The target is a PaaI family thioesterase from Gammaproteobacteria.

Target sequence: MKDLKEKMKKFLGSKPEFLSILGFEDFSFDEEKNTYSCVFNPTTALTHSNGTIVQGGFVAGMLDSAMSQFILNIHEFKVNPLTLDLDVKYLMSCRPGKLEVHAKILKMGKSIAFTSAEMYQEGNLIARASSTSKLITFR

Starting minibinder sequence: SSAETAGLTWRERYFAHNFRTVARREGRSKAASAASLLRETRQMQGAEWAEDVQEEFRKMGDLKEVSLQQFLEAHSKVQ

Predicted complex (target, then binder):
Amino acid sequence: MKDLKEKMKKFLGSKPEFLSILGFEDFSFDEEKNTYSCVFNPTTALTHSNGTIVQGGFVAGMLDSAMSQFILNIHEFKVNPLTLDLDVKYLMSCRPGKLEVHAKILKMGKSIAFTSAEMYQEGNLIARASSTSKLITFR
Amino acid sequence: SSAETAGLTWRERYFAHNFRTVARREGRSKAASAASLLRETRQMQGAEWAEDVQEEFRKMGDLKEVSLQQFLEAHSKVQ
């Protein structure tokens, strides 16, 4: 736990700019549910509809990044999960403000991983996703 | 649950969840049958990964009963 938290602190301090754009703020792991959770706080900069609705591509980006982060953490950042497909169901409008994405690994072999994620805002399920990723070893 | 995982990496905690699922299914907590663990591994990580874990169980003494520590050690050897 301590070593992983230190690695994630370094990751958060040097995280890719796109995570900052998406409003990524925090992460946690629920041992009982085997679930990796991310907190995002998208601003009005990501919206359409007069500043009220976060554009669906950014919603997909938050879902995809949470699933990829789970894989990265399991492999201690030694594996690059390259997304091969991403299926998103948009169930409710996403608003600017805090939200959570809860990611699960459905199956993970040596070269391919299958993941799912659910996005909640103010207690409502607003979107869900599934993804297939190719696992490439970093050098 | 959290007491047994308090010193584990995220990778180890991920596989520890699989262990606990199997052990609880068998009405146990500290050990689980190798056969059930391999069946679960095959479902979650596929046949190739499960065969590698099985080989690690063999190397550890043809384990028929597996502790959490032994299960995590076996997974640590799979590439």

Every structure and outcome here is computed, and none comes from a measurement.

Trial 1. What happens on changing the binder's alanine 6, a loop residue with no lasting target contact, to glutamate?

Prediction: Predicted affinity is about the same, and the starting design remains the running best. Glu6 finds no partner either. Binder Arg11 loses its contact with target Ile74, at no evident cost.

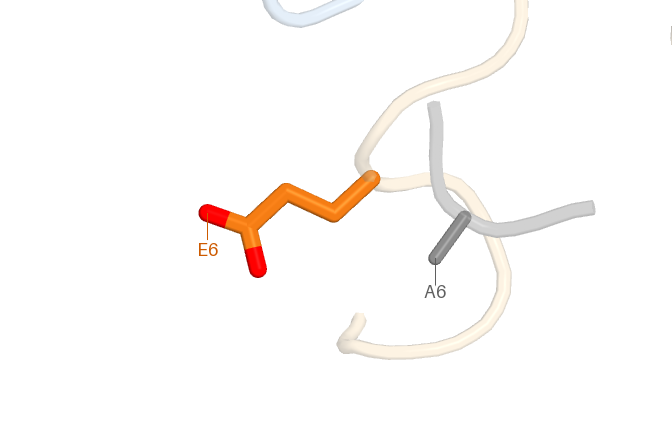
Alanine 6 to glutamate, with the old side chain gray and the new one orange; target residues, blue in close-ups, are too distant to appear here. Throughout, dashed lines are the polar contacts of just the one model drawn; only those that persist from model to model count as bonds in the text.

Trial 2. In the binder's first helix, Tyr14 rests against target Asn34, Ile74 and Ile105. How does tyrosine 14 to glutamate fare?

Prediction: The edit is strongly disfavored by the calculation and is dropped. The binder can no longer be placed reliably, probably because a charge suits the two nonpolar isoleucines much less than a ring does.

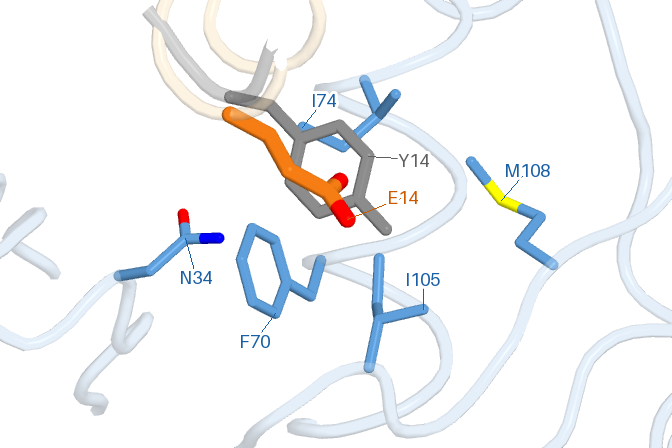
Tyrosine 14 to glutamate, laid onto the earlier pose, with target Asn34, Ile74 and Ile105.

Trial 3. The binder's first residue only grazes target Glu31. What does serine 1 to histidine do?

Prediction: The calculation is indifferent, so serine stays. His1 makes no stable contact, as might be expected at a loose chain end, and binder Arg11 again parts from target Ile74.

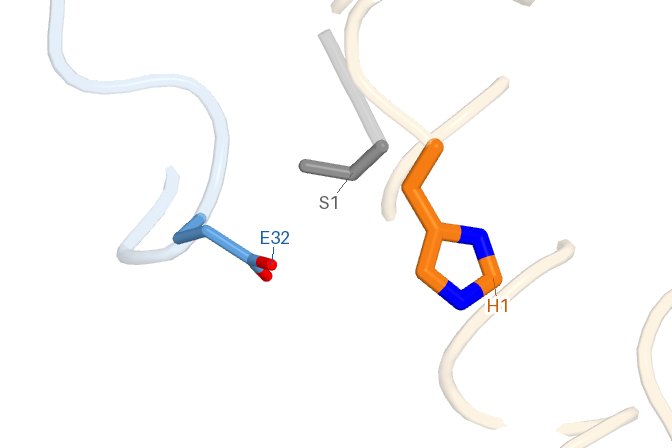
Serine 1 to histidine, with target Glu32.

Trial 4. Gln45, in the binder's second helix, brushes target Met108 and Gly109. What follows from glutamine 45 to asparagine?

Prediction: Predicted affinity is higher, and this design becomes the running best. Asn45 forms a hydrogen bond to the backbone of target Met108. Being one carbon shorter, the side chain probably holds its amide at a more suitable distance.

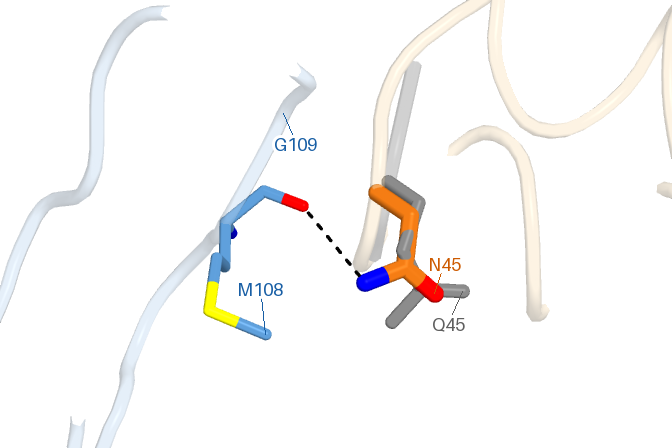
Glutamine 45 to asparagine, with target Met108 and Gly109.

Trial 5. What about threonine 21 to valine, at a position in the binder's first helix that does not engage the target?

Prediction: The edit is computed to be neutral and is not kept. Val21 also stays clear of the target. A hydrogen bond from binder His17 to the backbone of target Glu32 disappears without a noticeable penalty.

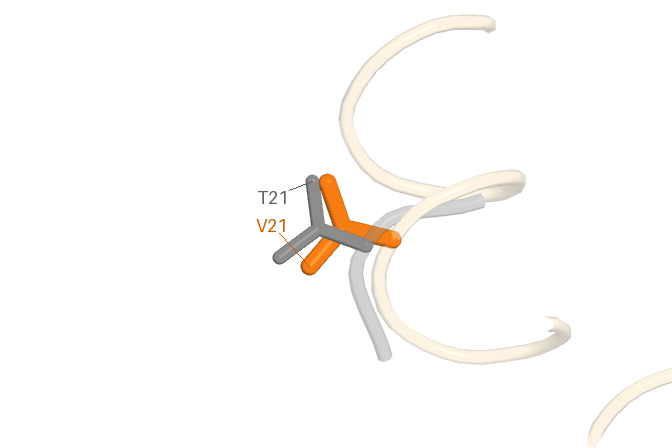
Threonine 21 to valine, with no target residue near enough to draw.

Trial 6. Val78, in the binder's tail, lightly touches target Lys110. What is the effect of valine 78 to proline?

Prediction: Predicted affinity is far lower, so valine remains. No dependable bound arrangement emerges. So faint a contact does not explain the loss, though proline may force an unsuitable shape on the tail.

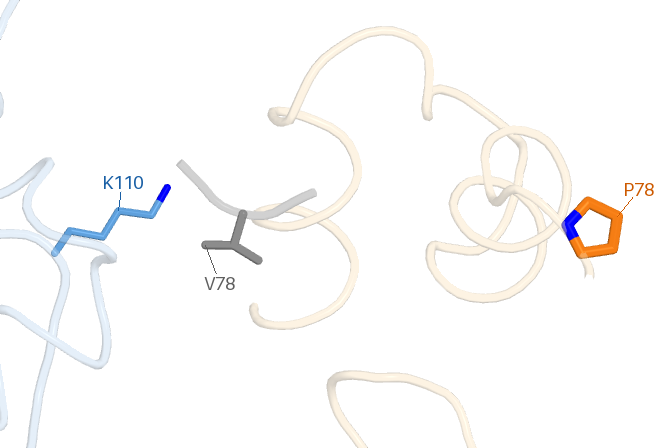
Valine 78 to proline, overlaid on the earlier pose, with target Lys110.

Trial 7. Ser67 lies in a binder loop without persistent target contacts. Does serine 67 to threonine matter?

Prediction: Predicted affinity is essentially unchanged, and the running best stands. Thr67 gains no contact, so its extra methyl group presumably has nothing on the target to rest against.

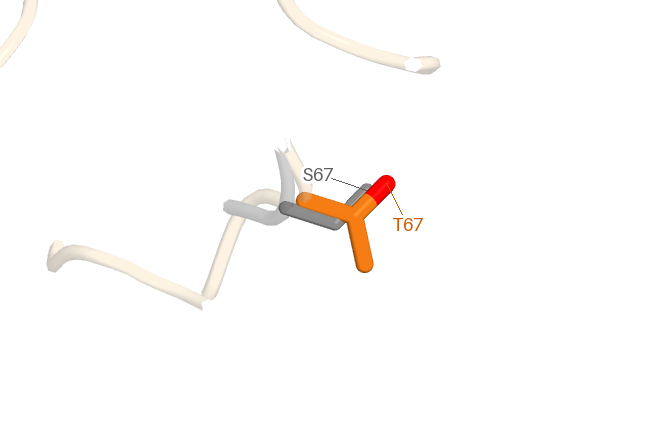
Serine 67 to threonine, with no target residue in range.

Trial 8. In the binder's second helix, Arg42 skims target Lys107, and Asn45 bonds to the backbone of target Met108. What comes of combining arginine 42 to threonine with asparagine 45 to tyrosine?

Prediction: The pair is computed to be highly unfavorable and is discarded. The binder's placement becomes uncertain. Tyrosine may be too large to reproduce the asparagine's hydrogen bond, but either edit could be responsible.

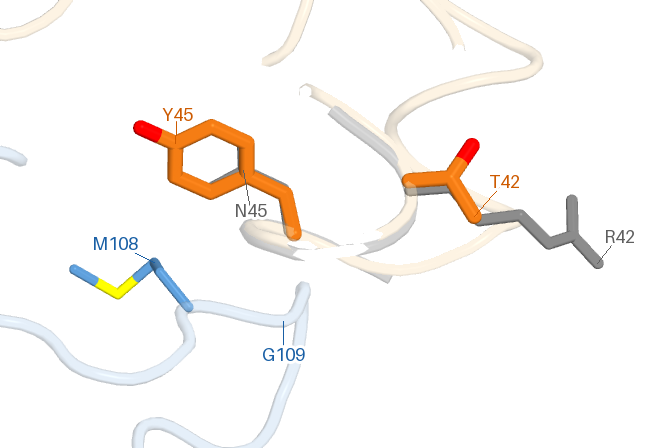
Arginine 42 to threonine and asparagine 45 to tyrosine, with target Met108 and Gly109.

Trial 9. Binder Asn45 bonds to target Met108, while Trp49, in the binder's third helix, lies against target His75, Gly109 and Lys110. How do asparagine 45 to methionine and tryptophan 49 to leucine fare together?

Prediction: They are heavily disfavored by the calculation, and neither is kept. The model settles on no trustworthy complex. Methionine lacks the bonding amide and leucine the broad ring, and the two possible costs cannot be separated.

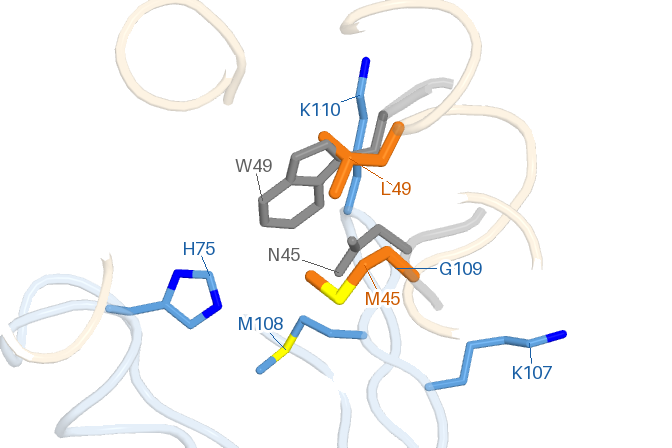
Asparagine 45 to methionine and tryptophan 49 to leucine, with target His75, Met108, Gly109 and Lys110.

Trial 10. Binder Tyr14 contacts target Asn34, Ile74 and Ile105. What does tyrosine 14 to leucine do?

Prediction: Predicted affinity is much lower, and tyrosine is retained. Leu14 still meets target Asn34 and Ile74 but misses Ile105. Binder His17 also loses its hydrogen bonds to the backbone of target Glu31 and Glu32, and binder Arg24 its salt bridge to Glu32. Together with the glutamate result, this suggests that the site needs the ring's reach as well as its nonpolar surface.

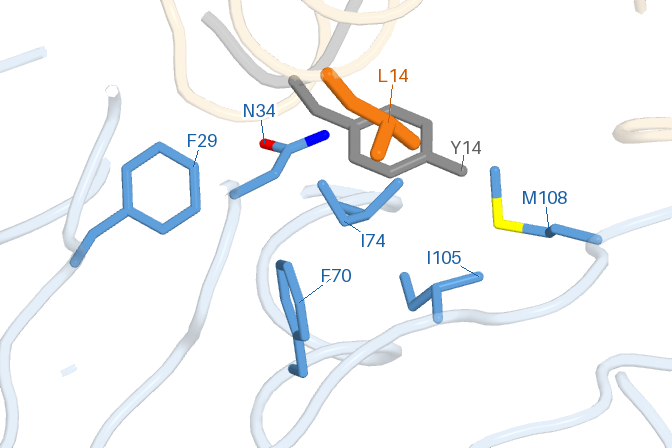
Tyrosine 14 to leucine, with target Asn34, Ile74 and Ile105.

Trial 11. Glu48, in the binder's third helix, lies alongside target Lys110. What happens with glutamate 48 to tryptophan?

Prediction: Computed to be very unfavorable, the edit is set aside. Where the binder sits is now unclear. The large ring may crowd the target's loop, and the edit removes a negative charge beside the positive lysine.

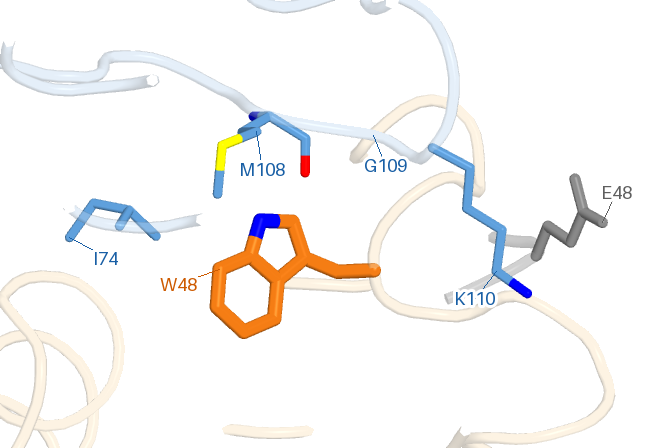
Glutamate 48 to tryptophan, laid onto the earlier pose, with target Ile74, Met108, Gly109 and Lys110.

Trial 12. Arg24, in the binder's first helix, forms a salt bridge with target Glu32. What results from arginine 24 to glycine?

Prediction: Glycine is sharply disfavored by the calculation, so arginine stays. No reliable binding mode is found. Glycine cannot form the salt bridge and tends to destabilize helices, and both effects may contribute.

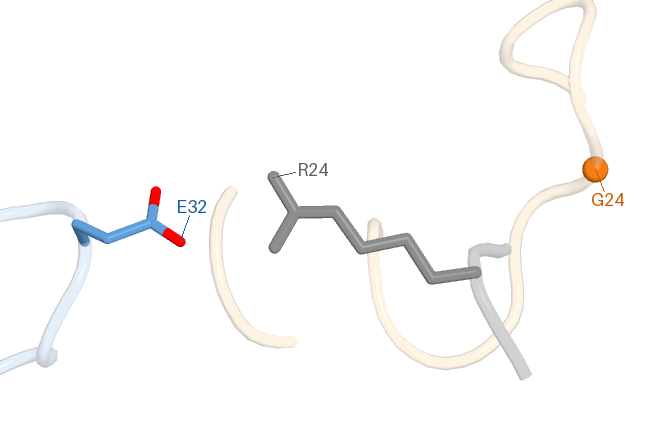
Arginine 24 to glycine, superimposed on the earlier pose, with target Glu32.

Trial 13. Binder Arg42 makes only glancing contact with target Lys107. How does arginine 42 to tyrosine fare?

Prediction: Predicted affinity is far lower, leaving the running best as it is. The complex cannot be modelled with confidence, which the slight original contact does not explain. Arg42 is also replaced in trial 8, so that outcome cannot simply be blamed on position 45.

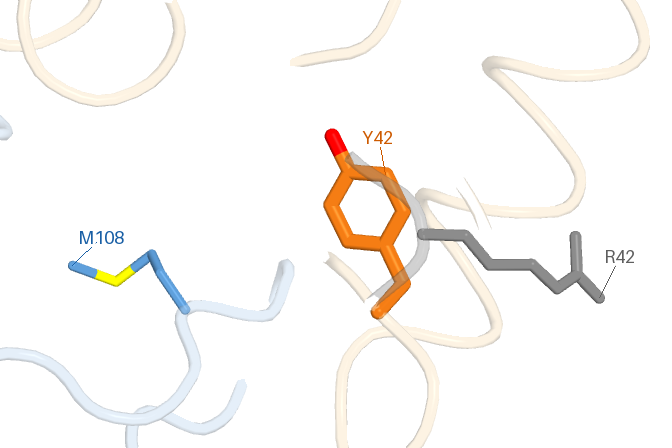
Arginine 42 to tyrosine, with target Met108.

Trial 14. Trp10, in the binder's first helix, covers target Leu4, Phe27, Ser28, Phe29, Tyr36 and Asn73, while Thr41, in its second helix, has no regular target contact. What follows from tryptophan 10 to valine together with threonine 41 to valine?

Prediction: The pair is favored by the calculation, and both edits enter the running best. Val10 sits against target Phe29, Phe70 and Asn73, Val41 stays off the target, and binder Arg11 gains a contact with target Glu76. A smaller residue 10 may let the helix settle more comfortably, or Val41 may help the binder's fold; neither edit is tested alone.

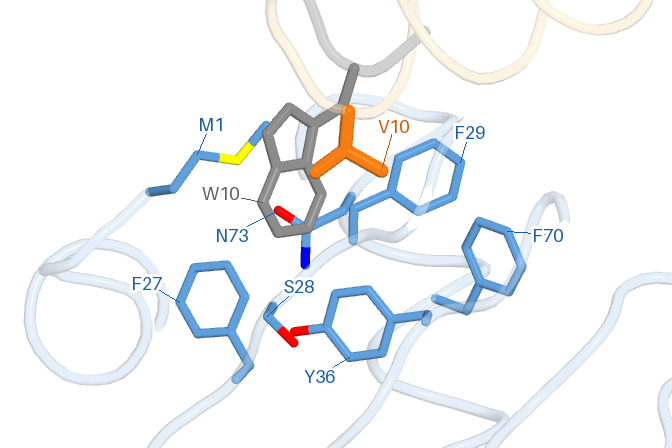
Tryptophan 10 to valine, with target Phe27, Phe29, Tyr36, Phe70 and Asn73.

Trial 15. Binder Val78 just reaches target Lys110. What about valine 78 to glutamate?

Prediction: This is computed to be unfavorable and is not carried forward. Despite its opposite charge, Glu78 forms no lasting pair with the lysine, and binder Gln79 loses a backbone hydrogen bond to it. As the proline result also suggests, valine may help position the tail.

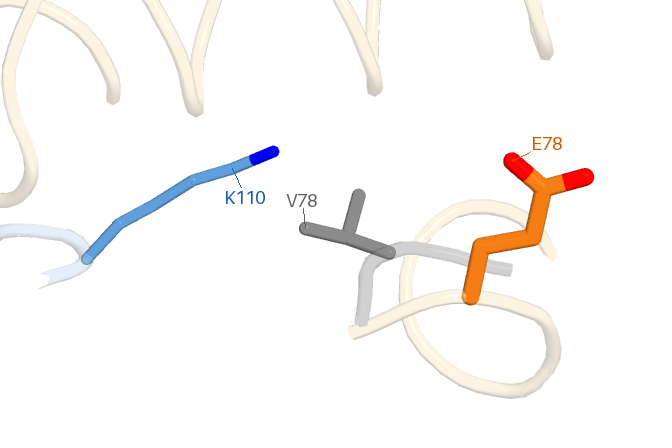
Valine 78 to glutamate, with target Lys110.

Trial 16. Ala31 occupies a binder loop and has no consistent target partner. What does alanine 31 to valine change?

Prediction: Predicted affinity stays level, and alanine is kept. Val31 makes no target contact either. Binder Trp49 loses a contact with target Met108, apparently a dispensable one.

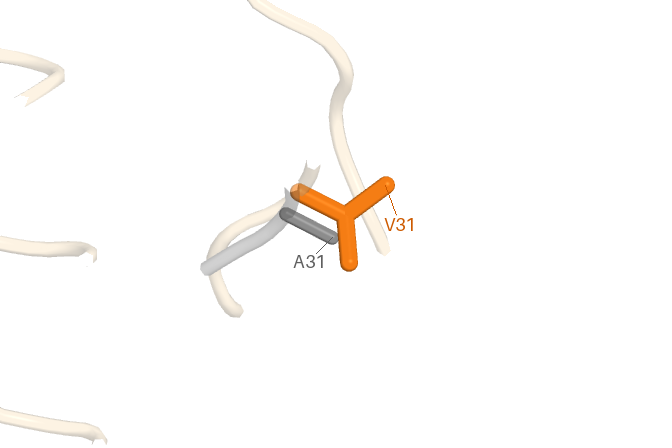
Alanine 31 to valine, with no target residue close enough to show.

Trial 17. Binder Val10 touches target Phe29, Phe70 and Asn73. What is the effect of valine 10 to isoleucine?

Prediction: The edit is computed to be favorable and joins the running best. Ile10 keeps those contacts and also reaches target Leu4 and Tyr36. Its extra carbon probably fills this largely nonpolar pocket better than valine does, without the bulk of tryptophan.

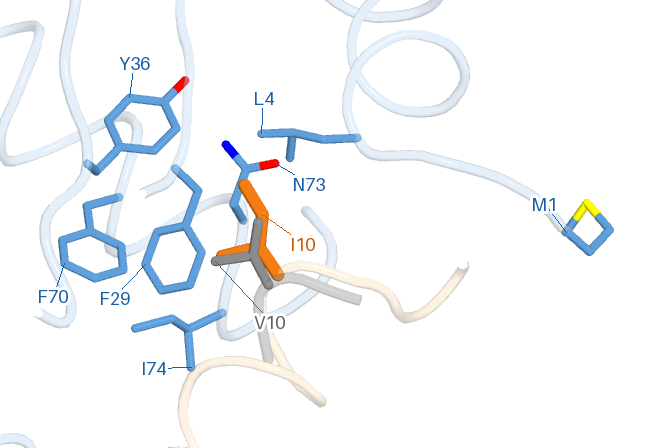
Valine 10 to isoleucine, with target Leu4, Phe29, Tyr36, Phe70 and Asn73.

Trial 18. Asp52, in the binder's third helix, makes a salt bridge with target Lys110. What comes of aspartate 52 to glutamate?

Prediction: The calculation shows no clear preference, so aspartate remains. Glu52 preserves the bridge, likely because the flexible lysine accommodates either length. Binder Ile10 trades contact with target Leu4 for Phe27.

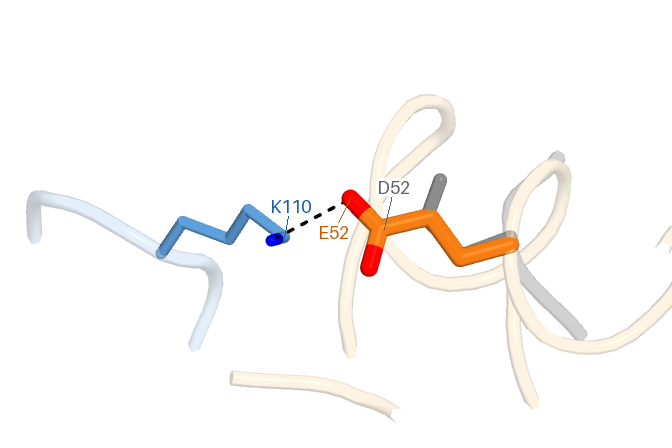
Aspartate 52 to glutamate, with target Lys110.

The best design overall comes from trial 17. Relative to the start, it carries tryptophan 10 to isoleucine, threonine 41 to valine and glutamine 45 to asparagine. Its predicted affinity is far higher, and its interface is modelled with confidence.

Final sequence: SSAETAGLTIRERYFAHNFRTVARREGRSKAASAASLLREVRQMNGAEWAEDVQEEFRKMGDLKEVSLQQFLEAHSKVQ

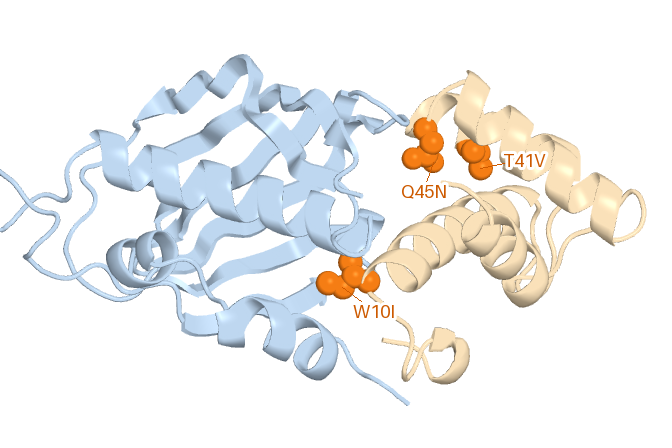
The whole final complex, with the target pale blue, the binder pale orange and side chains that differ from the start as orange spheres.

What does this target want from a binder?

On the binder's first helix, the predictions favor a medium-sized nonpolar residue, isoleucine, at position 10, facing the target's pocket around Phe29 and Phe70, and tyrosine at 14, spanning target Ile74 and Ile105. Around them, binder Arg11 bonds to the backbone of target Ile74, while binder Arg13, His17 and Arg20 engage the target's acidic loop at Glu31 and Glu32.

Along target Met108 to Lys110, they favor backbone pairing through binder Met44, a short amide at 45, glutamate at 48 and either acidic residue at 52. Binder Trp49 supplies a broad ring here, though its contribution is never isolated.

They disfavor glutamate or leucine at binder position 14, tryptophan at 48 and glycine at 24, although the Arg24 salt bridge is not among the final contacts. They also favor keeping binder Arg42 and Val78 over the replacements tried, so a light contact does not guarantee that a position is free to change. Single edits at positions with no target contact leave predicted affinity about the same.